A tyrosine stands out from a helix on the surface of the target, Archease from Terriglobia, with an acidic residue about one turn away on either side. A 70-residue minibinder lays two helices across this patch and the neighboring loops and strands. All structures and outcomes described here come from computation, and none has been checked by experiment.

Target sequence: MFEVLEHTADIGLRAWGETKEALFENAAIGMVSLAVDIADVEPRIAYPIAASGTDLDSLLVNWLSEVLYYLDAQHVVLRKFHVEQITAQNIVGQAWGEPRDPARHRPKLIIKGVTYHQLRIAEQPESWCAEVFLDI

Starting binder: SRRRREEDSILEQLRKRSEKLAQLEREYAAARGDRSVSGAEIAELAQQIENNIEQIARYTERLERVRAAA

Each variant makes one swap in the current lead, the best binder design so far, beginning with the starting sequence.

N51Y replaces an asparagine on binder helix 2 that only grazes target H75. The modeled complex suggests that the swap greatly loosens binding. The variant has no reliable placement on the target, perhaps because the ring is too bulky for this spot.

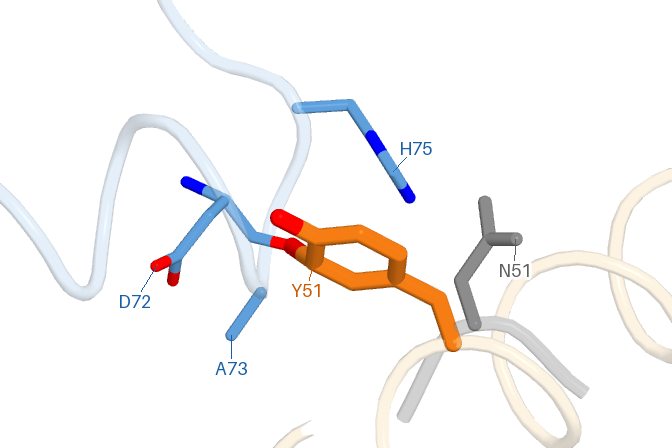
N51Y near target D72, A73 and H75, with the old side chain gray, the new one orange and target residues blue. Throughout, dashed lines are the polar contacts of just the one model drawn; the text goes by what most predictions agree on, which may be fewer bonds.

On binder helix 1, R17 rests against that exposed tyrosine, target Y69, and forms a salt bridge with target D72. Introduce R17K and what you get is a steep decline in predicted binding. No dependable complex emerges. Lysine keeps the charge, so arginine's reach or its flat guanidinium group probably matters.

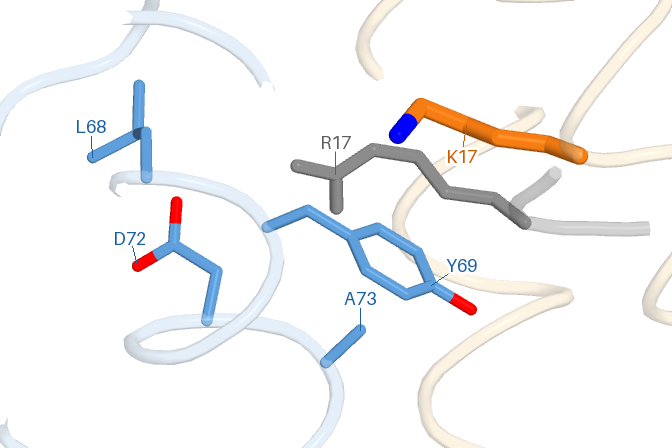
R17K beside target L68, Y69, D72 and A73.

R5K makes the same exchange earlier in helix 1, where the arginine pairs with target D55 and D57 and leans on target Y116. The prediction: likely a far better binder than the current lead. K5 keeps the D55 and Y116 contacts, while binder R2 takes over D57 and adds a hydrogen bond to the backbone of target L119. Binder R62 gains contact with target G113, and binder S9 loses its hydrogen bond to Y116. The smaller lysine may give R2 room to settle. R5K is carried forward.

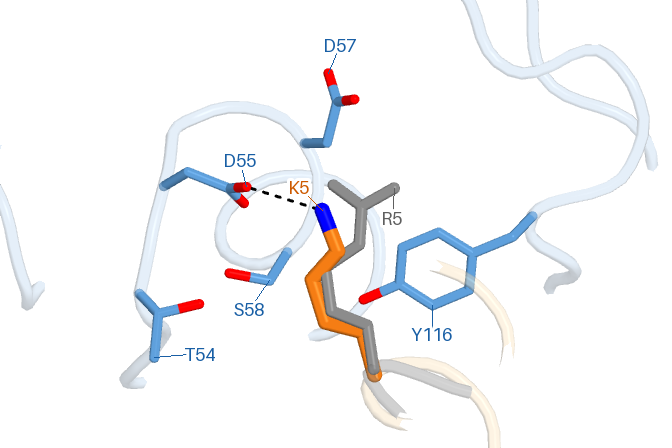
R5K among target T54, D55, D57, S58 and Y116.

K5Y puts a ring in place of that lysine, with its contacts to target D55 and Y116. Modeling points to much looser binding. The binder finds no convincing pose, which suggests that this acidic corner needs a positive, flexible side chain.

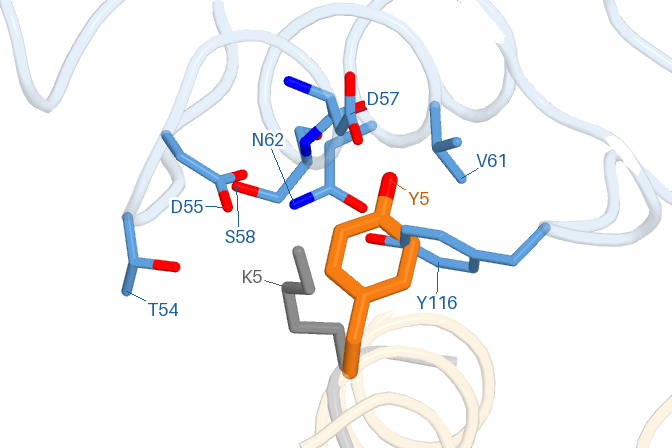
K5Y laid onto the earlier design's pose, with target D55, D57 and Y116 among the residues drawn.

Binder Q48, on helix 2, lies against target H75. Introduce Q48M and predicted binding improves. Methionine touches both Q74 and H75 of the target, and binder E44 gains a hydrogen bond to H75. A pliable nonpolar chain plausibly fits this surface more snugly than an amide. Q48M joins R5K in the current lead.

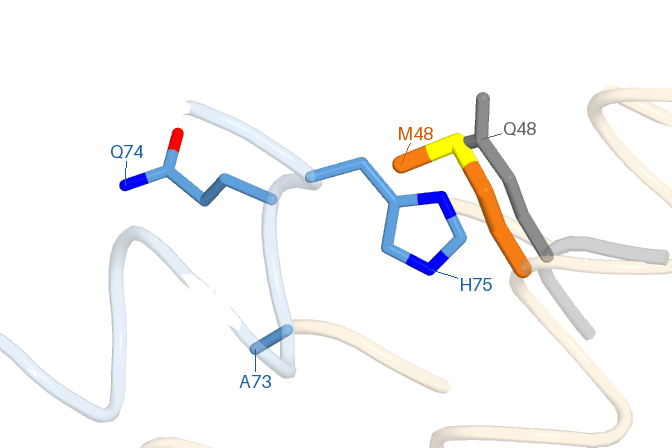
Q48M beside target A73, Q74 and H75.

Q47E changes the neighboring binder glutamine, which has no lasting contact with the target. The forecast: likely on par with the current lead. Glutamate reaches target H75 and forms a salt bridge with target R100, but the cost of drawing charges out of water may cancel the benefit. Q47 stays.

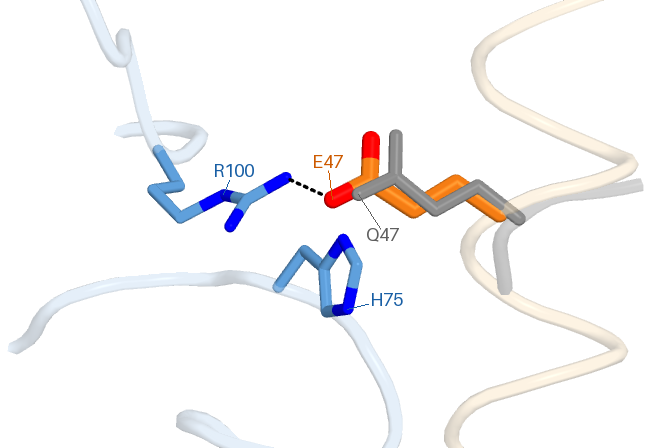
Q47E with target H75 and R100.

M48R puts a charge where the binder's methionine covers target Q74 and H75. The modeled complex suggests that this loosens binding. Arginine only skims target A73, Q74 and H75. Binder E44 loses its bond to H75, and packing lapses between binder N52 and A73 and between binder K5 and target D55. The charged tip probably prefers solvent to this surface.

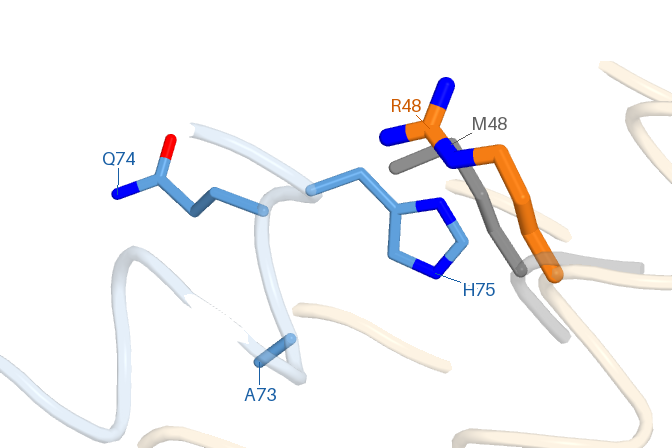
M48R beside target A73, Q74 and H75.

Late in helix 2, binder R62 hydrogen-bonds to the backbone of target V114 and pairs with target D135. Introduce R62T and you get no real shift in predicted binding. Threonine hardly reaches D135, and binder R2 loses its salt bridge to target D57. The contacts do not explain why these losses cost so little. The current lead keeps R62.

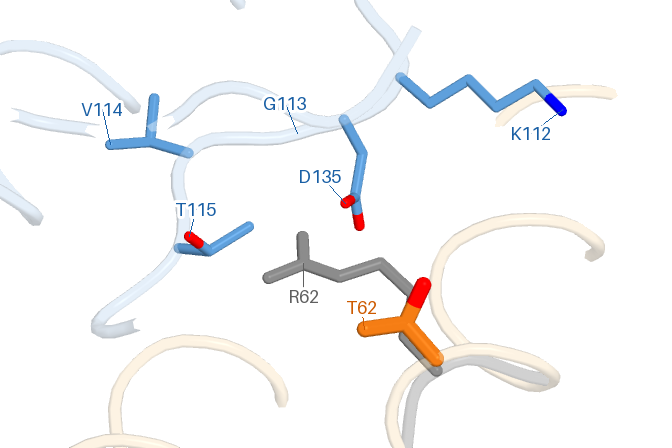
R62T near target K112, G113, V114, T115 and D135.

R17Y replaces the binder arginine whose steady contact in the current lead is with target Y69. The prediction: likely a far poorer binder. The new ring lies against target Y69, D72 and A73, and binder Q55 gains a hydrogen bond to D72. However, target E66 loses its hydrogen bond from binder Q13 and its packing with binder K16, and binder K5 sits less closely on target D55. Accommodating the ring may nudge helix 1 out of position.

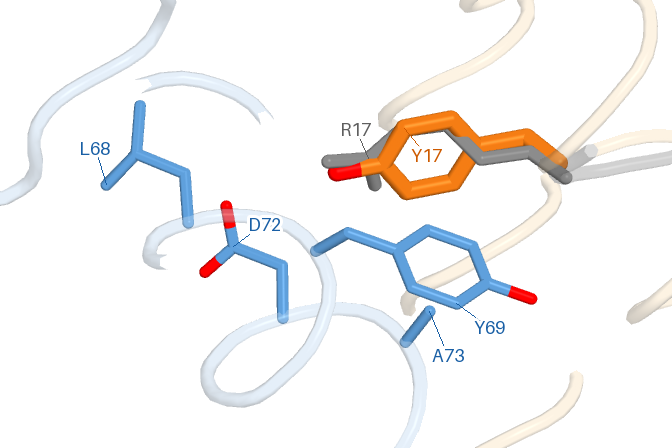
R17Y beside target L68, Y69, D72 and A73.

K20E reverses the charge of a helix 1 lysine that lies across target Y69 and Q74. In the model, binding loosens sharply. No trustworthy pose remains, possibly because target E66 and D72, which flank Y69, repel an added acid.

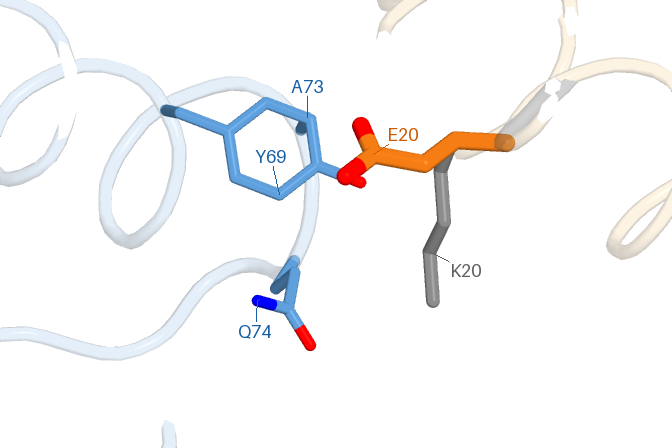
K20E laid onto the earlier design's pose, with target Y69, A73 and Q74.

One turn back, binder K16 touches target Y69 and both packs and pairs with target E66. Introduce K16Y and the result is a large decline in expected binding. The variant cannot be placed with confidence. Tyrosine cannot supply the salt bridge, and its ring may crowd Y69.

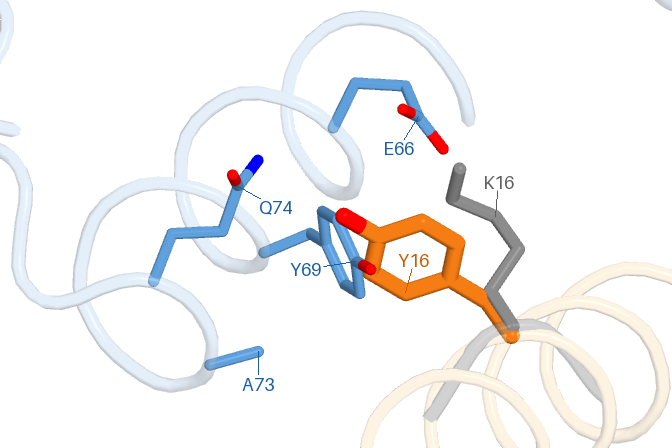
K16Y laid onto the earlier design's pose, with target E66, Y69, A73 and Q74.

K20V trades the binder lysine spanning target Y69 and Q74 for a short, branched side chain. The computed verdict: likely a poorer binder than the current lead. Valine keeps Y69 but misses Q74. Binder R17 picks up target A73, while binder M48 loses Q74 and binder E44 loses its bond to target H75. Lysine's length seems to help hold this edge of the interface together.

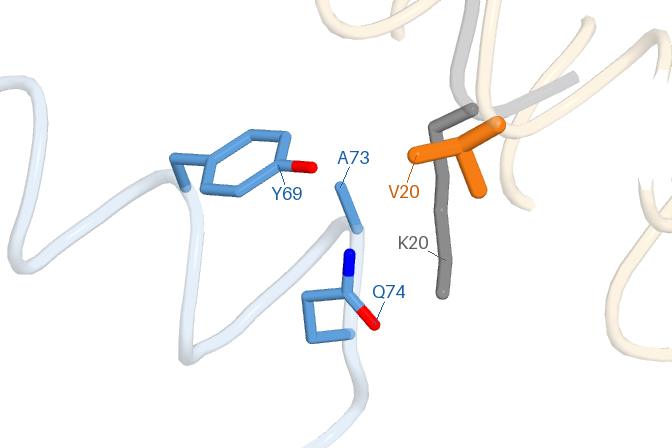
K20V beside target Y69, A73 and Q74.

N52W enlarges a helix 2 asparagine that sits on target A73 and hydrogen-bonds to its backbone. Modeling suggests that the swap loosens binding severely. No credible arrangement of the two proteins results. A side chain so near the target's backbone probably has no room to grow into an indole.

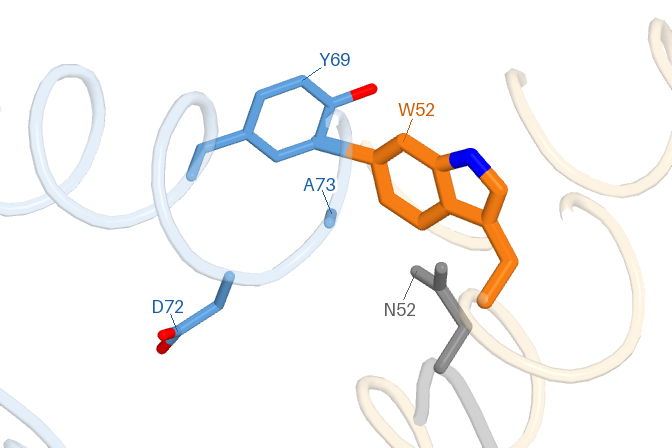
N52W near target Y69, D72 and A73.

R17A cuts the binder side chain resting on target Y69 down to a methyl group. Make this swap and predicted binding falls steeply. The binder has no well-defined pose. With lysine and tyrosine also faring badly, the position appears to need arginine's particular combination of length, shape and charge.

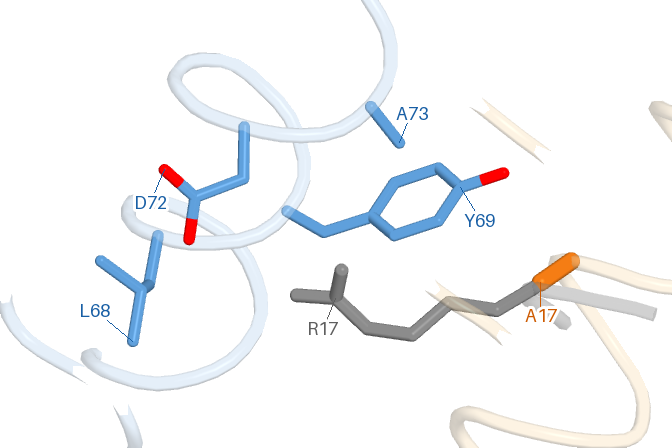
R17A beside target L68, Y69, D72 and A73.

N51D alters a binder asparagine that, in the current lead, hydrogen-bonds to target H75 and the backbone of target D72. The forecast: likely a better binder. Aspartate gives up the backbone bond, keeps H75 and adds a salt bridge to target R100. Unlike the earlier tyrosine, it offers a complementary charge without extra bulk, which may explain the gain. N51D is carried forward with R5K and Q48M.

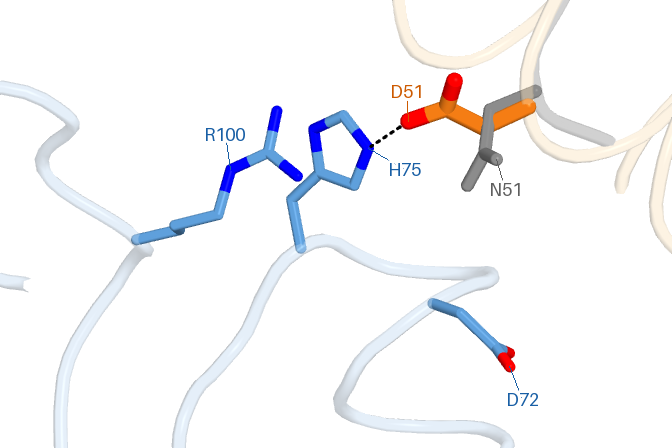
N51D with target D72, H75 and R100.

N52W is now tried next to the new binder D51, again replacing the asparagine that holds target A73 and its backbone. The model indicates much looser binding than for the current lead. Once more there is no reliable pose, so the changed neighbor apparently does nothing to make room for tryptophan.

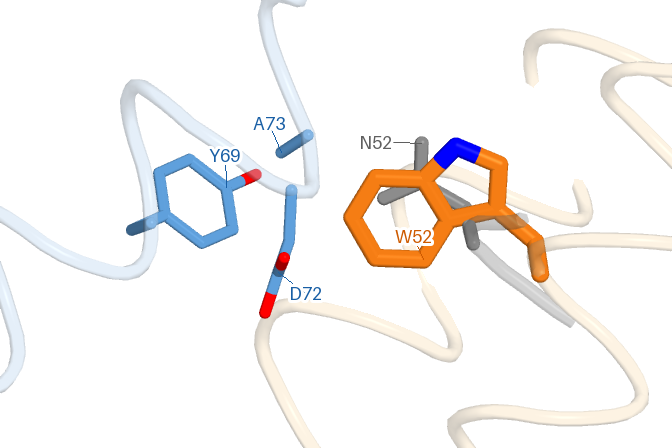
N52W shown with target Y69, D72 and A73.

Binder Q47 now brushes lightly past target H75 and R100. Introduce Q47E in this setting and predicted binding stays about level. Glutamate again lies against H75 and pairs with R100. Since the swap is neutral with or without D51, a salt bridge from this peripheral position seems to be worth little, and it is not kept.

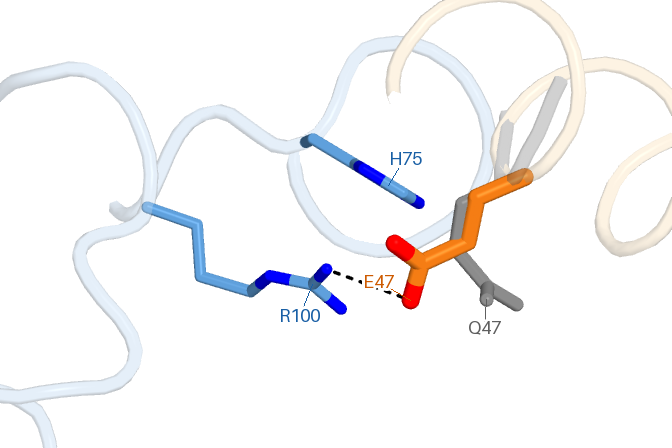
Q47E beside target H75 and R100.

The best design overall carries R5K, Q48M and N51D. It has a confidently modeled interface and is predicted to bind far better than the start.

Final binder: SRRRKEEDSILEQLRKRSEKLAQLEREYAAARGDRSVSGAEIAELAQMIEDNIEQIARYTERLERVRAAA

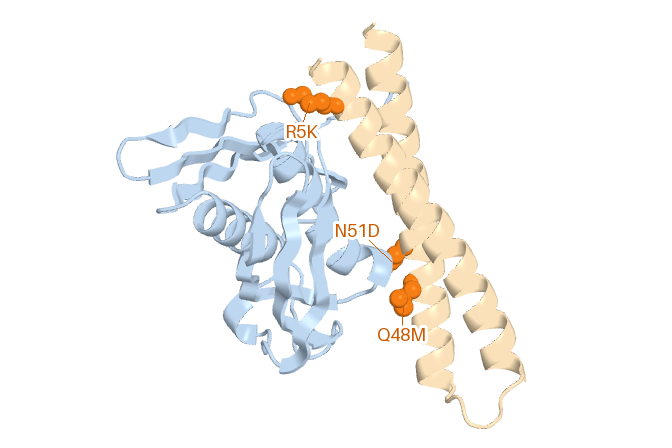
The whole final complex, with the target pale blue, the binder pale orange and the side chains that differ from the start as orange spheres.

The predictions favor a binder that surrounds target Y69 with long, positive side chains from helix 1: lysine at 16 to pair with target E66, arginine specifically at 17 beside target D72, and lysine at 20 to reach target Q74. Near the start of that helix, they favor lysine at 5 and retain R2, so that target D55 and D57 each have a partner while both binder residues rest on target Y116.

On helix 2, the preferred set is a flexible nonpolar methionine at 48 against target Q74 and H75, a compact acid at 51 facing target R100, and a small hydrogen-bonding asparagine at 52 on target A73. Binder positions 47 and 62 tolerate the swaps tried, even though salt bridges come and go. The models argue against aromatic rings at binder positions 5, 16, 17, 51 and 52, shorter side chains at 17 or 20, an acid at 20, and arginine at 48.